The target, a CRISPR-associated protein from Vibrio breoganii: MTTYLVTRHPATVDWILQQGIQVDINLEHLACLDQIKAGDVVIGVLPITIVCQLNELGAEYIHFGLNVPREFRGKEISLEDLERFSPRLETFFVQRGS

The starting binder, a 122-residue nanobody: QVQLQESGGGLVQAGGSLRLSCAASGTIDSIRLMGWYRQAPGKERELVAGIFSDGSIKYADSVKGRFTISRDNAKNTVYLQMNSLKPEDTAVYYCAVVLRLSSSSSELPFYWGQGTQVTVSS

Predicted starting complex, target first:
């Protein structure tokens, strides 16, 4: 079992480590799914179509949620700011409707 | 290619002190994060203290005022000074380091120490 953290944001990495979660590798982007195997865990903010593909492979997806105020959108967020934006981890399973 | 050397654990009486160290060696471009985690038997691993990529320092509430984390960047070494130790501090302590191995890498592997036992007797 390998736990991947997919993010370019240092504050997200810092926050995840504060939760005591054992991460094996941070990927600054997820270019392809070839390395992901059944039983792996992927933490990030990924499009639902990619999440669906991960779940089809038998991988677990954990979503990093954040309530970013409008004035901070598109900006690098410090750990201090991130902590005020309701960071949370939620597991999702995504399946195609048809 | 990267090695972590942990030291400083052991048995100590309540009220005593220990200093843990963790040195990272090998081919390293930069160190993003360094921290100490602990895991007592039957419990989940928890952050004890961390120095994060923005330079900020965080402590678990249970150790604030008693433990101090510090870093020697020239030696790629992180230290945890543990004072006023209590029996509930008994755990295996793990060094954790997040590194960039080269400036061109988009992957930042996490390295975990093998752990060092700290036992605090009453």

The site on the target comprised a helical face (P10, V13, D14, L17, Q18), a loop from G20 to D24, and a strand from I25 to L27 leading into E28. Numbering is sequential along each chain, with no antibody scheme. All structures and binding outcomes here were computed, not measured.

At the start, the binder's CDR3 lay along that strand, with S106, L108 and F110 making backbone hydrogen bonds to target E28, N26 and D24, respectively. CDR1 and CDR2 met the helix, while framework residues Y37, R45, L47 and W112 covered its end and the loop.

In the R32L+F52Q+E107L variant, the predicted interaction with the target was weakened. Binder R32 had rested on target P10, F52 on D14 and Q18, and E107 on I25 and L27. The design could not be placed reliably, and no single change could be blamed, so the starting binder remained the parent sequence.

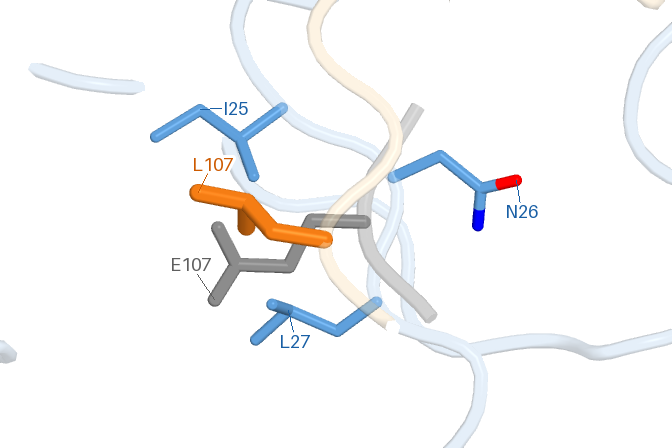
E107L beside target I25, N26 and L27, with the old side chain in gray, the new one in orange and target residues in blue. Throughout, dashed lines are the polar contacts of just the one model drawn; only those that persist from model to model count as bonds in the text.

When it came to S53I, modelled binding got worse. This CDR2 serine had hydrogen-bonded to target D14 through both backbone and side chain. A bulky nonpolar group may have suited that spot poorly, though there was no dependable pose to confirm it.

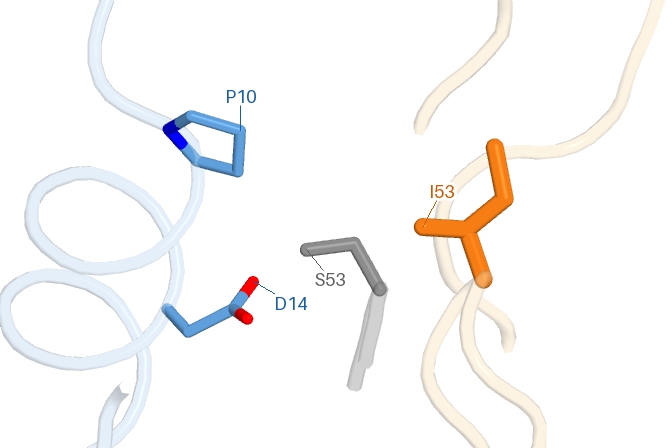
S53I near target P10 and D14.

Swapping in D29Y+S106G+E107I gave a weaker predicted binder, with an uncertain placement. Binder D29 in CDR1 had made no steady contact, whereas S106 and E107 had lined the target strand and E28. Glycine may have loosened CDR3, but its effect was not separated from the others.

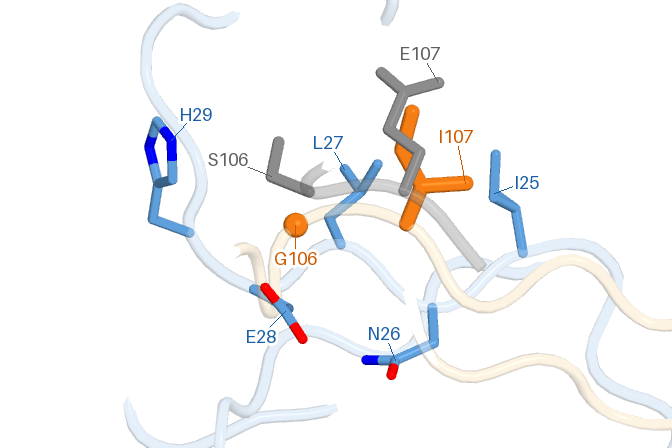
S106G and E107I, laid onto the earlier design's pose, beside target I25 through H29.

Introducing S105P raised the predicted affinity, and this design became the parent sequence. The CDR3 serine had had no steady partner, and the proline only grazed target E28. Elsewhere, binder K58 gained contact with target Q18. Since proline restricts the backbone, the benefit may have come from loop shape.

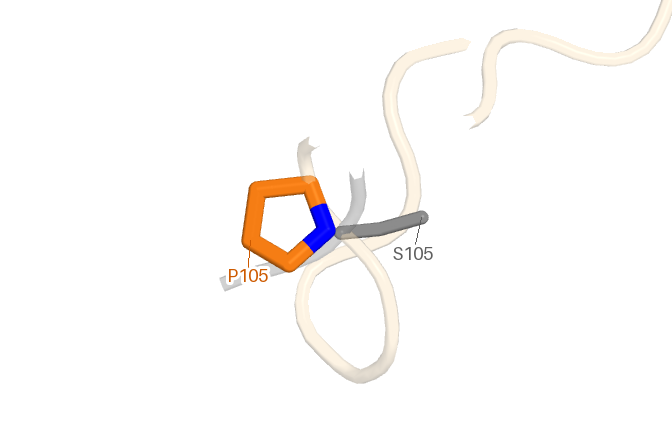
S105P, with no target residue close enough to be drawn.

Put simply, R32Y+E107V+L108P was predicted to make the binder stick far less tightly. Besides altering the residues facing target P10, I25 and L27, it replaced a leucine whose backbone had paired with target N26. Proline has no amide hydrogen to donate, which made it a plausible culprit, but the changes came together and yielded no trustworthy pose.

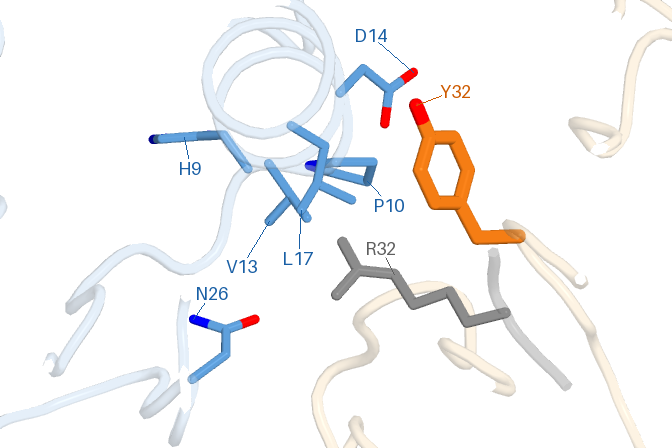
R32Y near target P10, V13, D14 and L17.

In the P109A variant, the computed interaction was greatly weakened. This CDR3 proline had only brushed target D24 and I25, and the variant had no reliable placement, so contacts did not explain the loss. The ring may have supported the loop in this parent sequence.

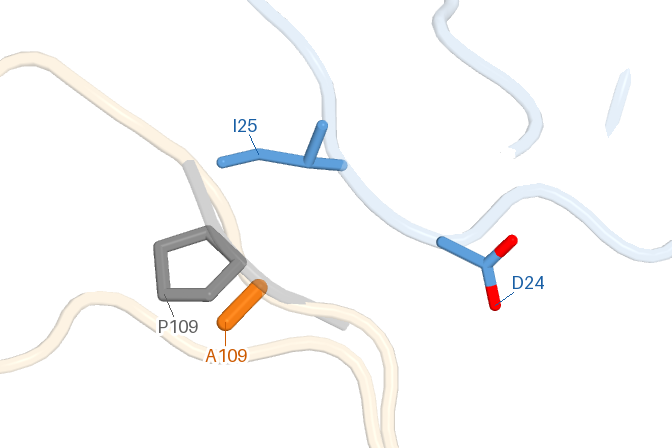
P109A beside target D24 and I25.

As for E107I alone, predicted binding got much worse. The glutamate had lain against target I25 and L27, where isoleucine would seem a natural hydrophobic match. No convincing complex emerged, however, and the old contacts offered no clear reason.

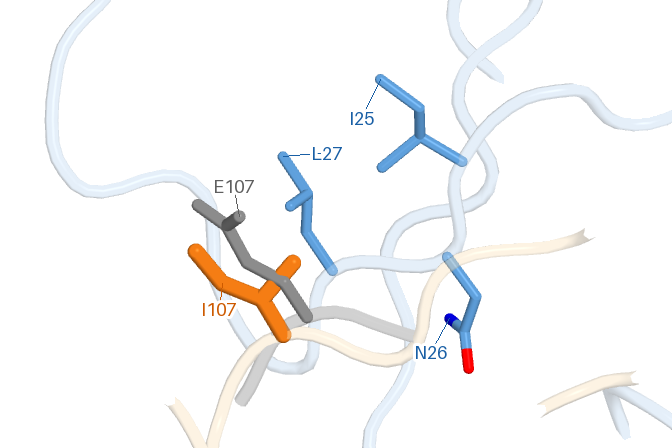
E107I beside target I25, N26 and L27.

With P105N+S106R+L108V swapped in, the design was expected to bind about as well as the parent sequence, which was kept. Binder N105 had no steady contact, R106 added a salt bridge to target E28, and V108 held N26 but no longer reached E28. Binder R32, V98 and L101 picked up contacts with target V13, L17 and E28, respectively. Meanwhile, binder R100 lost its own bridge to E28, so gains and losses may have cancelled.

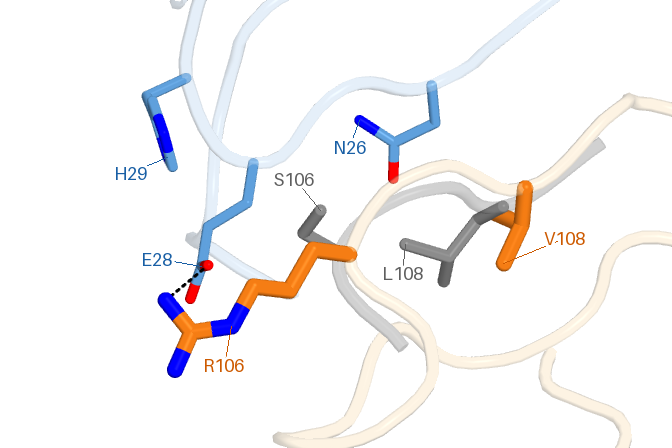
S106R and L108V near target N26, E28 and H29.

Introducing S53V+S106K sharply lowered the predicted affinity. In this parent sequence, binder S53 no longer had a steady contact, while S106 still paired with the backbone of target E28. Lysine might have complemented that acid, and valine again put a branched group at 53, but without a credible pose the cause stayed open.

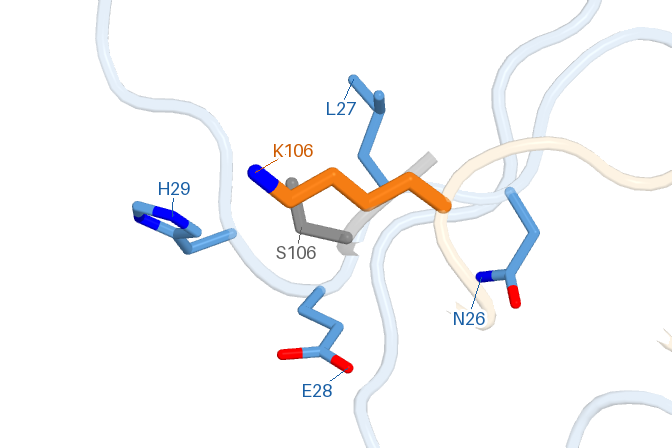
S106K beside target N26 through H29.

F52P+S106P+P109F made the binder stick less tightly in the prediction and left its position unresolved. It removed the aromatic ring lying against target D14, constrained the backbone paired with E28, and added bulk beside D24 and I25. Adding and removing prolines could have reshaped both CDR2 and CDR3.

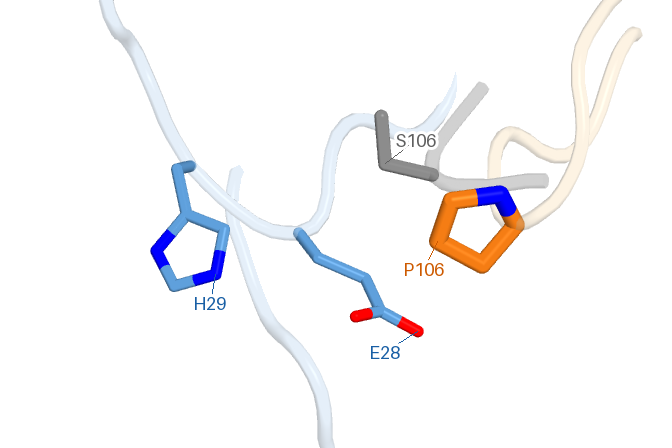
S106P near target E28 and H29.

In the L33F+E107I+P109A variant, the predicted interaction was greatly strengthened, making it the new parent sequence. Binder F33 in CDR1 sat on target L17 as the leucine had, I107 lay against I25 and L27, and A109 skimmed D24. Binder L108 shifted from target E28 to V13, S106 traded its backbone bond with E28 for simple contact, and R100 lost its salt bridge.

E107I and P109A had each been very unfavorable alone, so the effects did not simply add. Perhaps the larger F33 and the altered CDR3 together allowed a better hydrophobic fit, but L33F was never tried by itself.

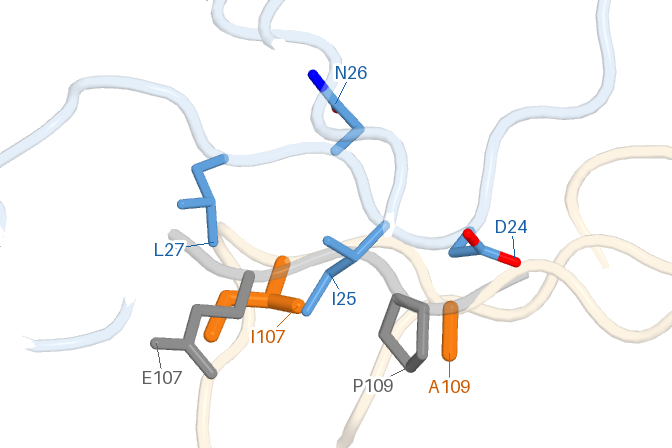
E107I and P109A beside target D24 through L27.

When it came to K58Y+S106Y+L108Y, modelled binding got better, and all three changes were carried forward. In CDR2, Y58 settled against target Q18, which the lysine had by then scarcely reached. Binder Y106 lay over target I25 and L27 rather than E28, while Y108 kept the contacts with V13 and N26. Backbone bonds appeared from binder P105 to target E28 and from I107 to N26. P105 also met target H29, though I107 left I25.

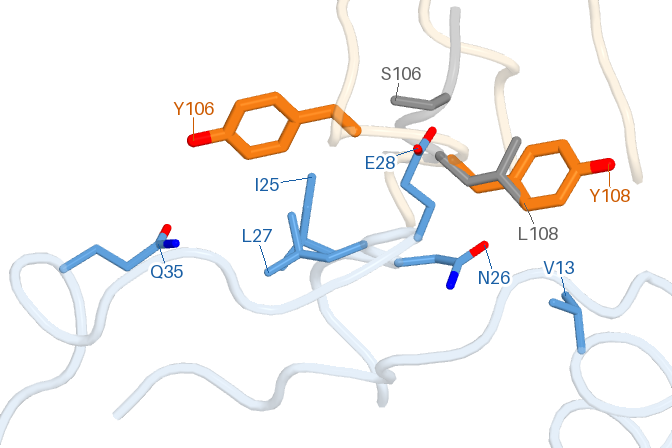
L108Y and S106Y near target V13, I25, N26, L27 and E28.

Swapping in R32V produced a far weaker predicted binder with no settled pose. In the parent sequence, this CDR1 arginine formed a salt bridge with target D14. Valine offered neither the charge nor the reach, which probably accounted for the loss.

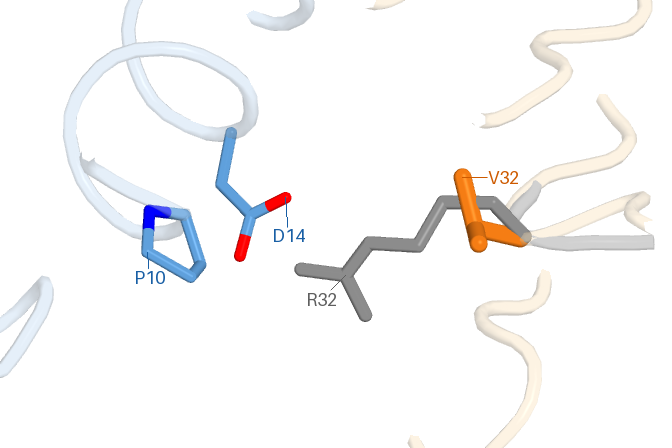
R32V, laid onto the earlier design's pose, near target P10 and D14.

Introducing R32E+Y58T+I107N lowered the computed affinity a great deal. It put an acid opposite target D14, removed the ring against Q18, and placed a polar amide beside L27. Any of these could have hurt, and the modelled complex was too uncertain to tell them apart.

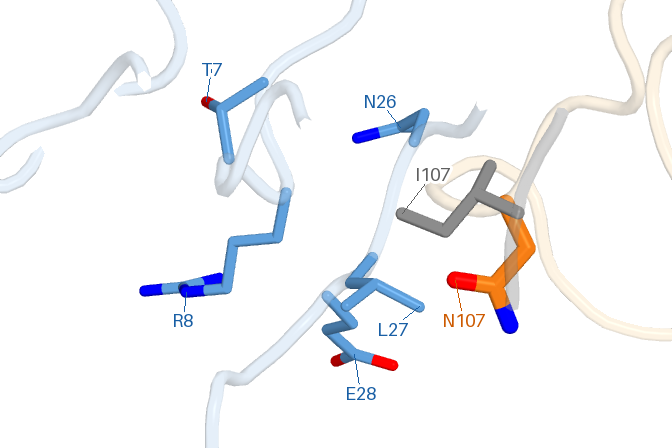
I107N near target T7, R8, N26, L27 and E28.

Put simply, Y106S+Y108L was predicted to make the binder stick more tightly, and it became the parent sequence. Binder S106 hydrogen-bonded to target E28 through its backbone, L108 held V13 and N26, and I107 regained I25. The extra backbone bonds from P105 and I107 disappeared, as did the target H29 contact, so more strand pairing had not meant a better design.

These reversions also left K58Y as the only difference from the L33F+E107I+P109A design. That isolated it as favorable, probably through the broad ring lying against target Q18.

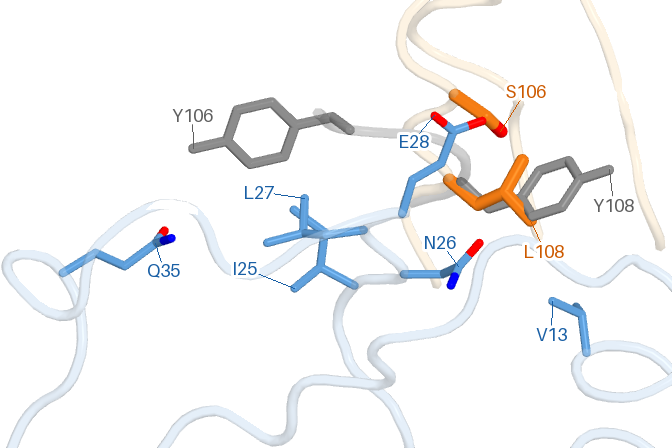
Y108L and Y106S near target V13, I25, N26, L27 and E28.

In the R32E+F33P+I107E variant, the modelled interaction was severely weakened and no reliable pose was found. Binder R32 had bridged to target D14 and hydrogen-bonded to the P10 backbone, F33 had covered L17, and I107 had covered I25 and L27. Charge repulsion and lost hydrophobic contact were plausible causes, although glutamate at 107 had served earlier parent sequences well.

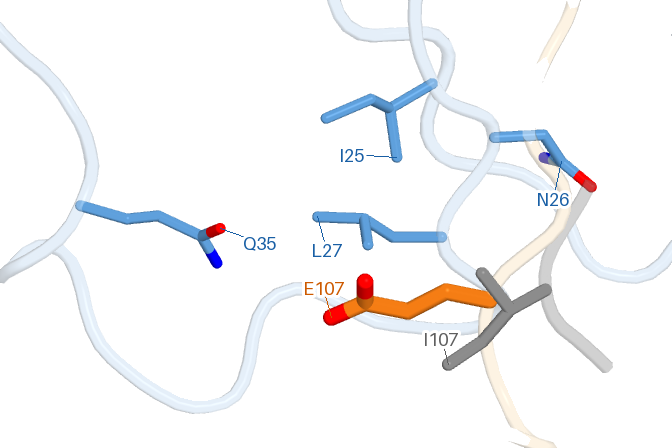
I107E near target I25, N26, L27 and Q35.

As for F33V+S106R+L108D, predicted binding got far worse. Binder V33 still touched target L17, and R106 made a salt bridge with E28 and a hydrogen bond to the R8 backbone. Binder D108 kept the backbone bond to target N26 but lost the leucine's close fit against V13 and N26. The new polar contacts apparently could not make up for reduced nonpolar bulk at 33 and 108.

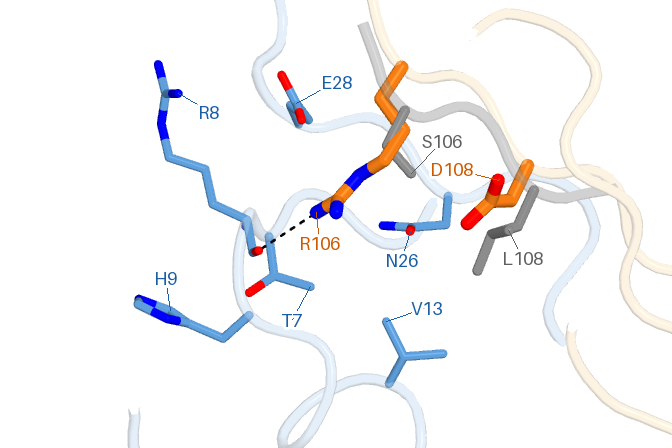
S106R and L108D near target R8, V13, N26 and E28.

The best design overall carried L33F+K58Y+S105P+E107I+P109A and was predicted to bind far better than the start, with a confidently modelled interface. Its sequence: QVQLQESGGGLVQAGGSLRLSCAASGTIDSIRFMGWYRQAPGKERELVAGIFSDGSIYYADSVKGRFTISRDNAKNTVYLQMNSLKPEDTAVYYCAVVLRLSSSPSILAFYWGQGTQVTVSS

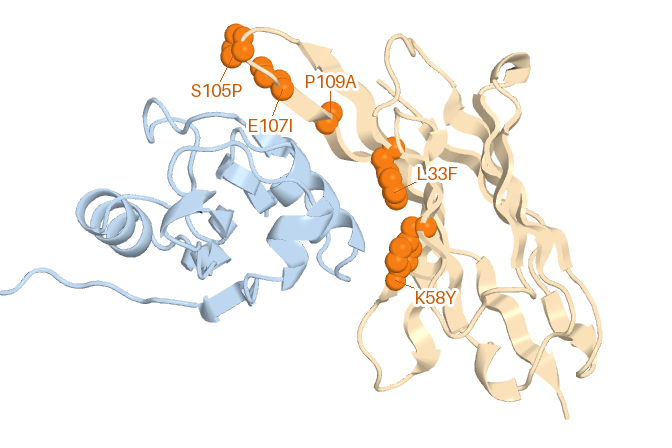
The whole final complex, with the target in pale blue, the binder in pale orange and side chains that differ from the start as orange spheres.

On the target's helix, the predictions favored arginine at binder position 32 to pair with D14 and tyrosine at 58 against Q18, with phenylalanine at 33 over L17 in the best combination. Along the strand, they favored proline at 105, serine at 106 beside target E28, and leucine at 108 against V13 and N26. Isoleucine at 107, over target I25 and L27, and alanine at 109 were favored only together and alongside F33. Binder F110, spanning target L17 and V23 to I25, and framework Y37, R45, L47 and W112 made contacts in both the starting and best designs but were never varied.

The predictions disfavored losing the positive charge at 32. They also went against designs with branched nonpolar residues at 53, replacements for F52, or proline or aspartate at 108, although most of that evidence came from combined changes. Designs that added a salt bridge from 106 to target E28 brought no predicted gain.